Client: The target is an ArsR-type helix-turn-helix domain protein: MDQVEIFKALSNKTRLQILNWLKDPDLNFPEQKQHANFDHGVCVGQIQVKAGLTQSTVSEYLSTLQRAGLVKSTRVGQWTYYQRNEEAFDALSKIIQTDI

The starting antibody Fv is: VH: DVQLQESGPSLVKPSQTLSLTCSVTGDSITNGVWSWIRKFPGNRLEYMGYVDYSGDTYYNPSLKSRISITRDTSKNQYYLDLNSVTTEDTATYYCANGLVFYWGQGTLVTVSA VL: DIVLTQSPATLSVTPGNSVSLSCRASQSISNYLHWYQQKSHESPRLLIKFASESASGIPSRFSGSGSGTDFTLSINSVETEDFGMYFCQQNKSNPLTFGGGTKLEIK

Here is the predicted structure of the unmutated complex.
């Protein structure tokens, strides 16, 4: 995982906002019709509605975060769900504390 | 409830800048994406652009050299500036949210000598 | 740009009859197609979002169907308050685009 790529992915306020919403999906999103809980994360359509951006723009932001390893996608049937990669954030927190 | 209200002049002369204000109530503009749309005589609708959470903008390529969308988070307002207007810019201008699910009341702006 | 083509341009109907309005996209937009009603001197009102999901407070006589490129708004038993303009709109890709509209008028 490239640390420079992580900081590039984080240097956008909209992508940070998406990550913040994914931190607590039950607080930030309504119940999902096709999968009522958030065990696999939040579907792209819900993230689009919350963000107020086109599906293409939201998908590009999620792809940027995923390439940096900051989110994970899970496909269940025809739907794709996204959740924070907590292992990546745990590792990043230690790096910031020790390396600056 | 989020409410959007347009304000500004109803008459603008050709070659001038059309400037409109959208006042947002019921939520902070830092919590959303905010758009401008216009409706021409004859019912054609055109999406103009947005300002997002960061204050970054998207402009329709058809308008890119003439349009500016800005915001003032302390007043909870965002703005449209359209430069070098012609009579073809006569339209009803609406503010809206980013997905265009919620619309303001609309304001008619006539461009005429 | 994604072009949305609405047909017919005008639809005359006697109240109590049912109608269907068509919107066709120039490329697949999945279900990112929304329907609006606009009456004279009013702002557009969201009727259907995501092709088939009713917006809050919309009468059940309004329903939407379709996906990909072909979409339909159905109005069962048209009422006198339903006359006006109907627009489709996509938010799959920037720039957001609208159809040319269908005018629903009394026959």
């Amino acid at each position: 995982m490239d640390q420079v790529e992580i900081f590039k992915a984080l240097s956008n306020k909209t992508r940070l906002q998406i990550l913040n919403w994914l931190k607590d999906p039950d607080l930030n999103f309504p119940e999902q019709k096709q999968h009522a809980n958030f065990d696999h994360g939040v579907c792209v359509g819900q993230i689009q509605v919350k963000a107020g951006l086109t599906q293409s723009t939201v998908s590009e932001y999620l792809s940027t975060l995923q390439r940096a390893g900051l989110v994970k996608s899970t496909r269940v049937g025809q739907w794709t769900y996204y959740q924070r990669n907590e292992e990546a954030f745990d590792a990043l927190s230690k790096i910031i504390q020790t390396d600056i | 409830d989020v409410q959007l209200q347009e304000s500004g002049p109803s008459l603008v002369k050709p070659s001038q800048t059309l400037s409109l204000t959208c006042s947002v109530t019921g939520d902070s503009i830092t919590n959303g994406v905010w758009s401008w749309i216009r409706k021409f005589p004859g019912n054609r609708l055109e999406y103009m652009g947005y300002v997002d959470y960061s204050g970054d903008t998207y402009y329709n390529p058809s308008l890119k050299s003439r349009i500016s969308i800005t915001r003032d988070t302390s007043k909870n307002q965002y703005y449209l500036d359209l430069n070098s207007v012609t009579t073809e810019d006569t339209a009803t201008y609406y503010c809206a949210n980013g997905l265009v699910f919620y619309w303001g009341q609309g304001t008619l702006v006539t461009v005429s000598a | 740009d994604i072009v949305l083509t609405q047909s017919p341009a005008t639809l005359s109907v006697t109240p109590g009859n049912s109608v269907s309005l068509s919107c066709r996209a120039s490329q697949s937009i999945s279900n990112y197609l929304h329907w609006y009603q606009q009456k004279s001197h009013e702002s557009p009102r969201l009727l259907i979002k995501f092709a088939s999901e009713s917006a809050s407070g919309i009468p059940s006589r309004f329903s939407g169907s379709g996906s990909g490129t072909d979409f339909t708004l159905s109005i069962n038993s048209v009422e006198t308050e339903d006359f006006g303009m109907y627009f489709c709109q996509q938010n799959k890709s920037n720039p957001l685009t609208f159809g040319g509209g269908t005018k629903l008028e009394i026959k």

How does it sit?

Consultant: All structures and binding effects here come from computation, not measurement. I number the heavy chain (HC) and light chain (LC) sequentially. HC V33, Y50 and L99 gather around the target's G52–L53 loop, while HC CDR2 reaches its helix at K13 and T14. LC CDR3 hydrogen-bonds to target Q48, Q55 and S56, and LC E53 forms a salt bridge with target K33.

Client: What happens with HC G98Y and LC S93G?

Consultant: Both are in CDR3 loops: G98 grazes target G52, and S93 hydrogen-bonds to target S56. The variant is predicted to be very harmful, with no reliable pose. Tyrosine may not fit where glycine sat, and losing serine's hydroxyl could also matter.

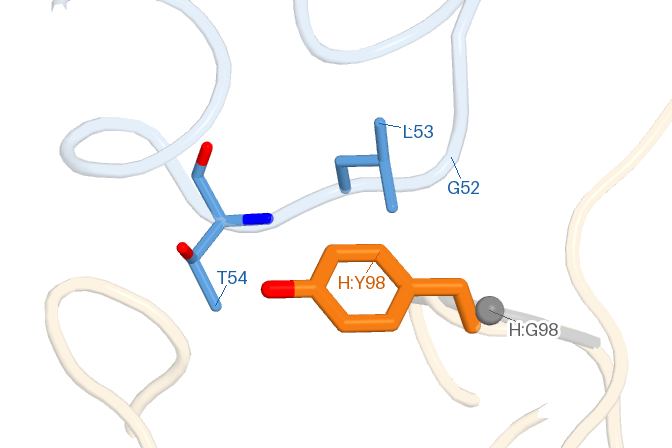
HC G98Y is overlaid on the earlier pose near target G52, L53 and T54, with the old side chain gray, the new orange and the target blue. In every panel, a dashed line is a polar contact in that particular model; the text counts only contacts that most of the models share.

Client: And HC D52Y with LC Y32F?

Consultant: D52, in CDR2, brushes target T14 and Y61. Y32, in CDR1, rests against target Q48 and Q55. This pair is also predicted to be very harmful, leaving the placement uncertain. Added bulk at 52 or the missing hydroxyl at 32 could be responsible.

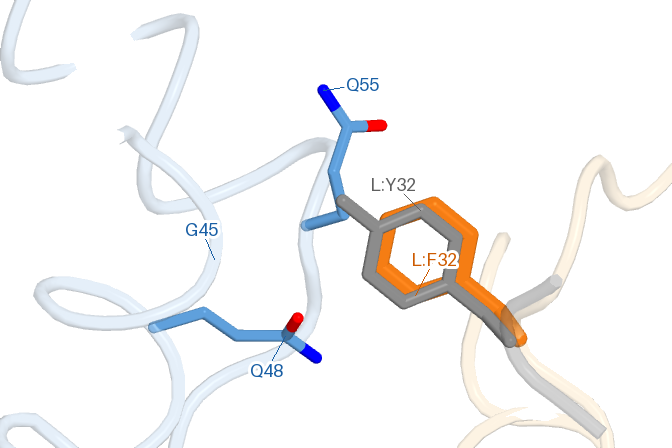
LC Y32F is overlaid near target G45, Q48 and Q55.

Client: Suppose HC D52Y comes with LC Y32L and N91H?

Consultant: The additional site, N91 in CDR3, hydrogen-bonds to target Q48 and pairs backbones with Q55. The prediction is strongly harmful, without a dependable pose. Changing both 32 and 91 may unsettle the hold on those glutamines, though D52Y remains a suspect.

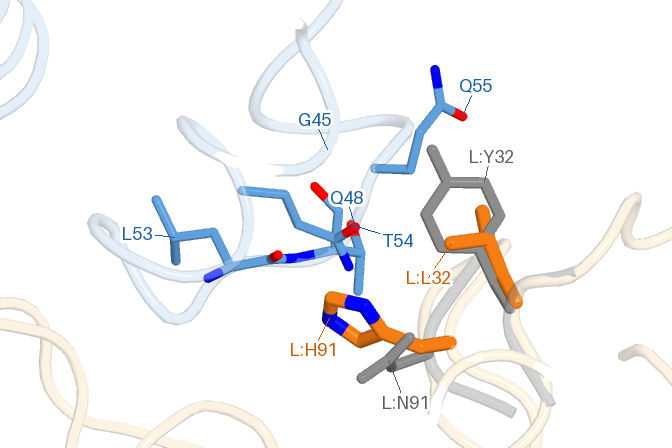
LC Y32L and N91H are overlaid near target Q48, T54 and Q55.

Client: What about HC Y50L and LC N91D?

Consultant: Y50, in CDR2, lies against target L53, and N91 holds Q48 and Q55. Together they are predicted to be helpful, making this the working design. L50 still meets L53, and D91 preserves the hydrogen bonds. LC N94 gains contact with target T54, while HC Y53 leaves T14. Leucine may fit more neatly, or aspartate may better accept a bond from glutamine's amide; their effects aren't separated.

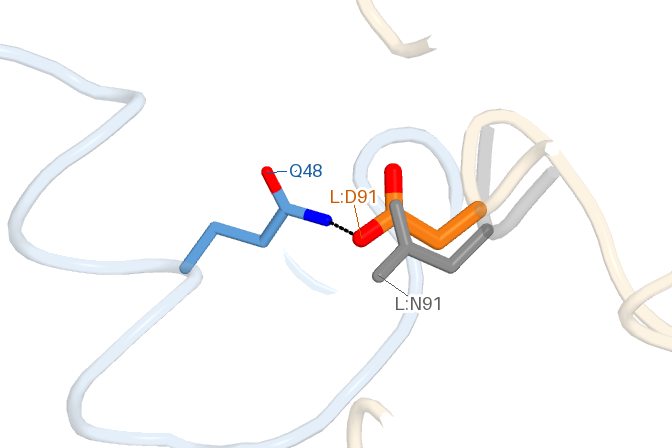
LC N91D is shown with target Q48.

Client: From there, HC L50K and LC Y32V?

Consultant: L50 touches target L53, and Y32 covers Q48 and Q55. The combination is predicted to be severely harmful, and no convincing complex emerges. Lysine would put charge against a hydrophobic side chain, and valine is probably too short to replace the ring.

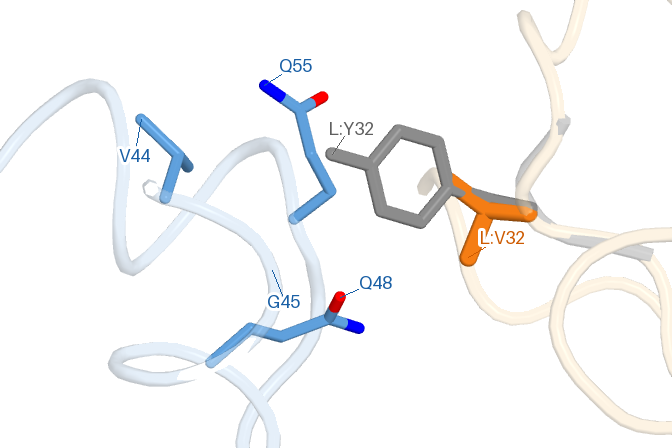
LC Y32V is overlaid near target V44, Q48 and Q55.

Client: How about LC Y32H with N94S?

Consultant: Y32 leans on the two target glutamines, and N94, in CDR3, on T54. These mutations are predicted to be very harmful, with the pose unresolved. Both side chains shrink, possibly loosening the fit.

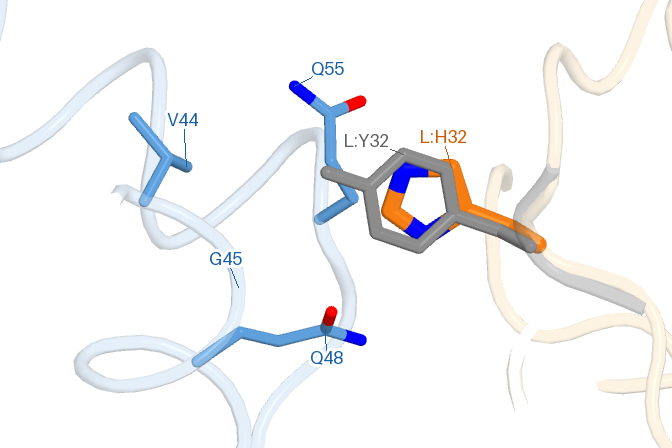
LC Y32H is overlaid near target V44, Q48 and Q55.

Client: HC L50M and S54H, plus LC S93N?

Consultant: L50 contacts target L53, S54 in CDR2 meets K13, and S93 bonds to S56. The trio is predicted to be strongly harmful. Histidine might crowd K13, but without a trustworthy pose the cause stays open.

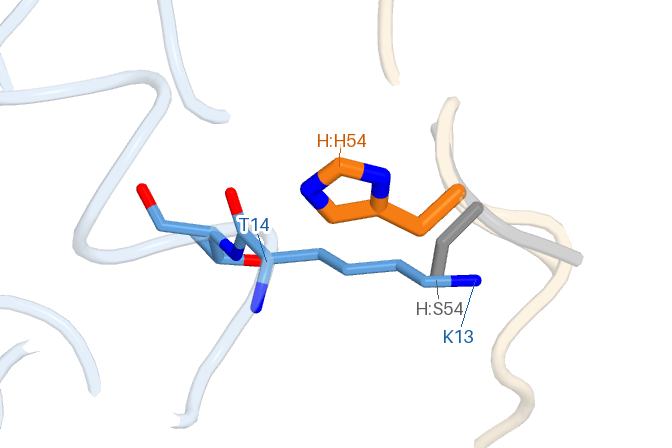
HC S54H is overlaid near target K13 and T14.

Client: What do HC Y53Q and LC D91L do?

Consultant: Y53, in CDR2, now lies against target W21 and A51 and bonds to K50's backbone. D91 bonds to Q48 and Q55. Replacing both is predicted to be very harmful, and the placement becomes unreliable. Leucine's side chain cannot hydrogen-bond, and glutamine probably suits W21 less than a hydrophobic group does.

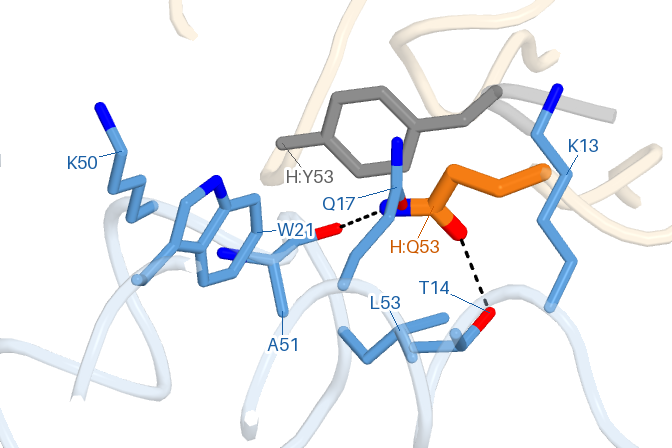
HC Y53Q is shown with target Q17, W21, K50 and A51.

Client: And HC S54G with LC N94D?

Consultant: S54 sits against target K13, and N94 against T54. This variant is predicted to be helpful and becomes the working design. G54 hydrogen-bonds to K13 through its backbone, while D94 keeps the T54 contact and bonds to both T54 and T57. Glycine plausibly allows a closer approach, and a carboxylate suits threonine hydroxyls. Either or both could explain the gain.

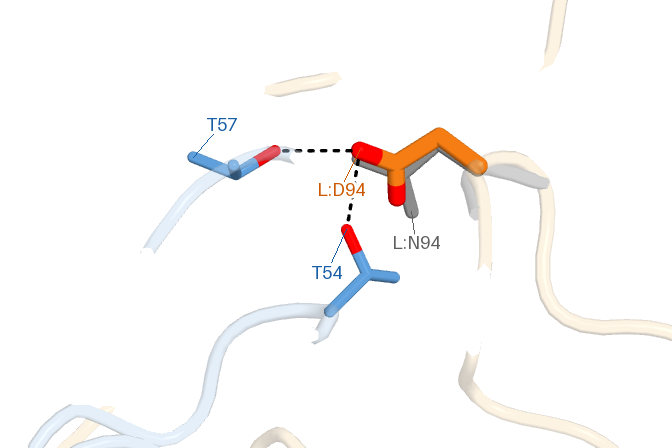
LC N94D is shown with target T54 and T57.

Client: What of HC D52N and L99N with LC D91P?

Consultant: D52 skims target T14, and D91 holds Q48 and Q55. L99, in CDR3, nestles among target Q48, V49, G52 and L53. The set is predicted to be severely harmful, yielding no credible pose. Asparagine is likely too polar for L99's niche, and proline may distort the LC loop.

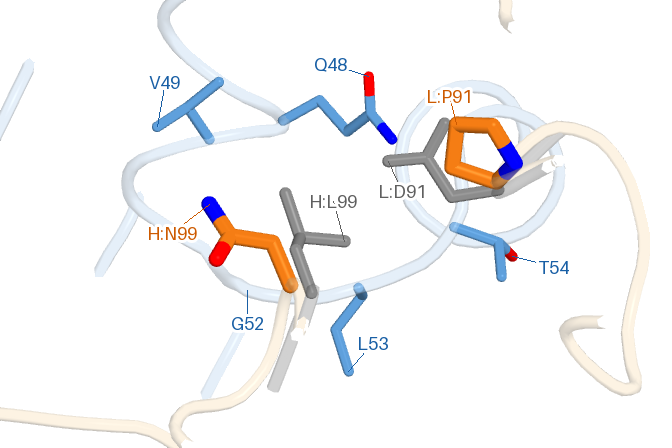
HC L99N and LC D91P are overlaid near target Q48, V49, G52 and L53.

Client: How do LC K92Y and S93R fare?

Consultant: K92, in CDR3, touches and hydrogen-bonds to target Q55, and its backbone bonds to S56. S93 also bonds to S56. The pair is predicted to be harmless, about level with the working design, which stays. Y92 loses the Q55 bond but retains that contact and the backbone bonds; R93 only grazes T54 and S56. The backbone seems to do much of the work here.

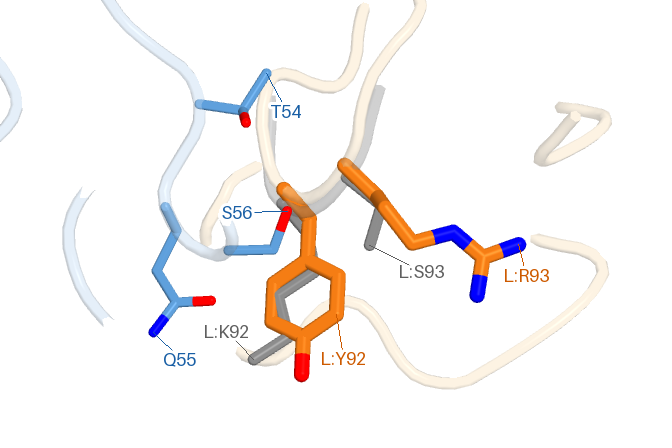
LC K92Y and S93R are shown with target T54, Q55 and S56.

Client: HC F101Y and LC D91S?

Consultant: F101, in CDR3, rests on target V49, and D91 bonds to Q48 and Q55. This is predicted to be very harmful. Y101 hardly reaches V49, and S91 keeps the Q55 backbone pairing but loses the Q48 bonds. Serine is probably too short, although the weakened V49 contact may contribute.

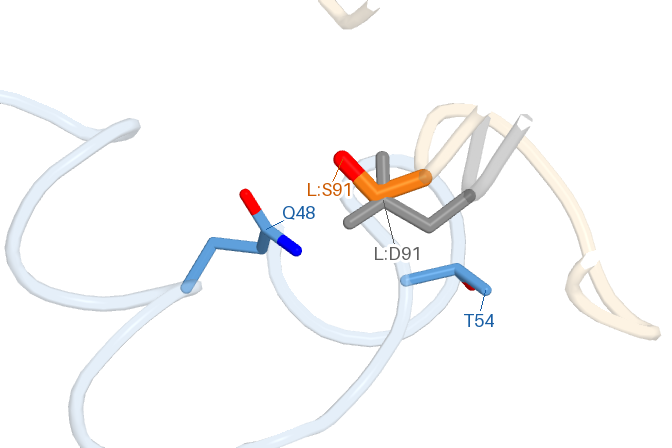
LC D91S is shown with target Q48 and T54.

Client: What about HC G54T with LC K92M and S93L?

Consultant: G54's backbone bonds to target K13, while K92 and S93 engage Q55 and S56. The variant is predicted to be harmful, though less drastically. T54 on the HC touches K13 without the bond. M92 and L93 make the same contacts as the tolerated tyrosine and arginine, so I suspect G54T, though it isn't isolated.

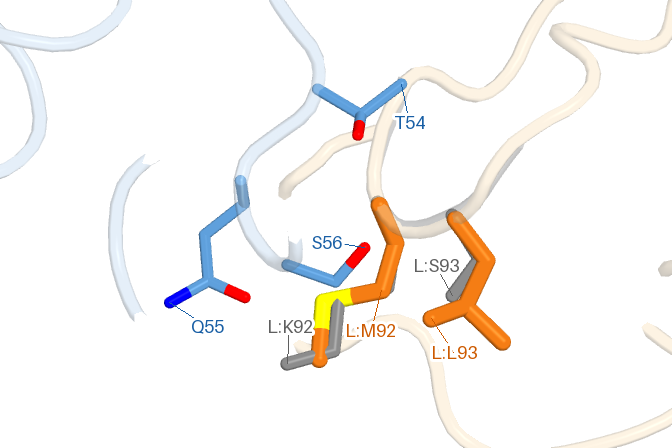
LC K92M and S93L are shown with target T54, Q55 and S56.

Client: And HC D56K with LC D91H?

Consultant: D56, in CDR2, has no lasting target contact; D91 holds Q48 and Q55. The prediction is strongly harmful, with no settled pose. Histidine at 91 appears in an earlier poor variant too and may fit badly beside Q48, but the charge reversal at 56 could also count.

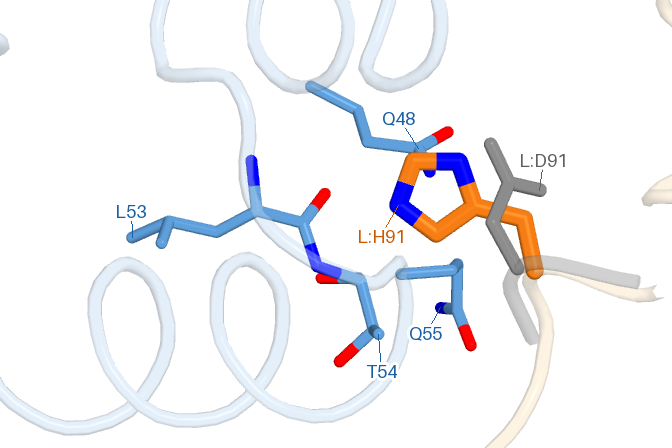
LC D91H is overlaid near target Q48, T54 and Q55.

Client: What if HC Y53L joins LC K92Y and S93R?

Consultant: Y53 at this stage rests on target W21, and K92 and S93 engage Q55 and S56. The combination is predicted to be helpful, and all three enter the working design. L53 on the HC contacts both Q17 and W21, while the LC pair behaves as before. Since that pair alone makes little difference, Y53L probably supplies the gain, perhaps by fitting more snugly against the helix.

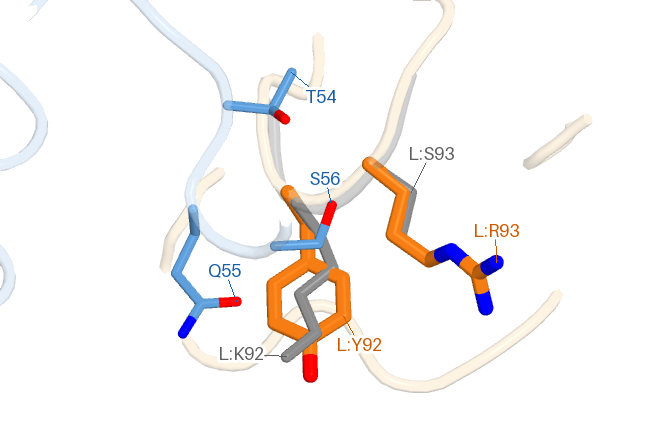
LC K92Y and S93R are shown beside target T54, Q55 and S56.

Client: Then HC L99M and LC Y92T?

Consultant: L99 meets target Q48, V49, G52 and L53. Y92 lies on Q55 and bonds to S56. These mutations are predicted to be harmful. M99 loses target L53, and T92 loses Q55 but keeps its backbone bonds. LC D94 drops its bond to T54, HC L53 picks up target T14, and HC framework R71 nears the similarly charged target K13. Lost packing and repulsion plausibly outweigh the added contact.

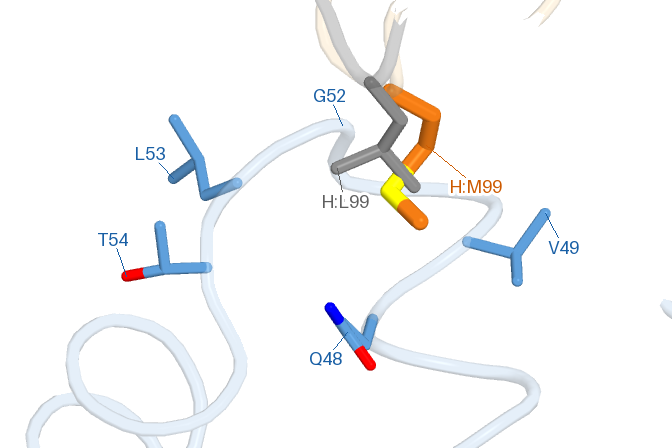
HC L99M is shown with target Q48, V49, G52 and L53.

Client: HC G98I with LC F50L and L96V?

Consultant: G98 brushes target G52. F50, in CDR2, sits on target V49, and L96, in CDR3, grazes T54. This variant is predicted to be very harmful, without a reliable placement. Bulk at 98 may again cause crowding, and leucine may cover V49 less well.

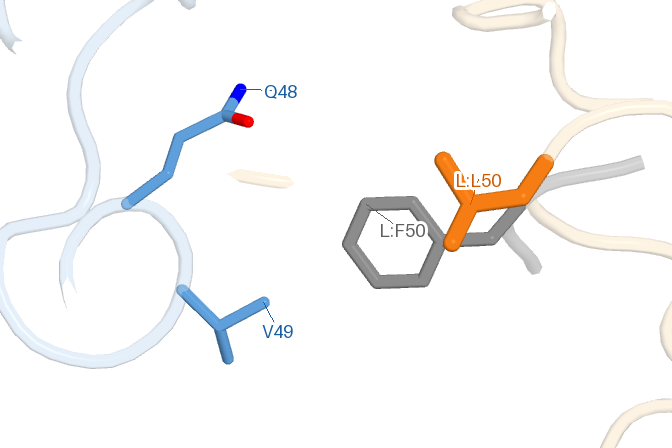
LC F50L is overlaid near target Q48 and V49.

Client: Which design comes out best?

Consultant: The one carrying HC Y50L, Y53L and S54G with LC N91D, K92Y, S93R and N94D. It is predicted to be far better than the start, with moderate confidence in its interface: VH: DVQLQESGPSLVKPSQTLSLTCSVTGDSITNGVWSWIRKFPGNRLEYMGLVDLGGDTYYNPSLKSRISITRDTSKNQYYLDLNSVTTEDTATYYCANGLVFYWGQGTLVTVSA VL: DIVLTQSPATLSVTPGNSVSLSCRASQSISNYLHWYQQKSHESPRLLIKFASESASGIPSRFSGSGSGTDFTLSINSVETEDFGMYFCQQDYRDPLTFGGGTKLEIK

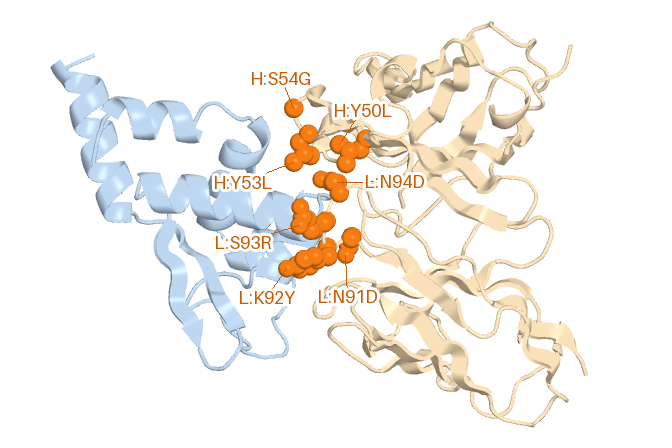
The final complex shows the target in pale blue, the binder in pale orange and the mutated side chains as orange spheres.

Client: So what does this target want?

Consultant: The predictions favor hydrophobic side chains around target V49, G52 and L53, supplied by HC V33, L50 and L99 and LC F50. They favor leucine at HC 53 against Q17 and W21, and glycine at HC 54 beside K13. The polar stretch is served by LC D91 bonding to Q48, LC D94 to T54 and T57, and the LC CDR3 backbone to Q55 and S56. LC Y32 covers the two glutamines, and LC E53 pairs with K33. LC 92 and 93 look more permissive, though 92 seems best kept long enough to reach Q55.

The predictions discourage bulk at HC 54 or 98, polar groups at HC 50 or 99, replacing LC Y32, and anything tried at LC 91 besides aspartate or asparagine. These warnings come from combined mutations, so each is an inference.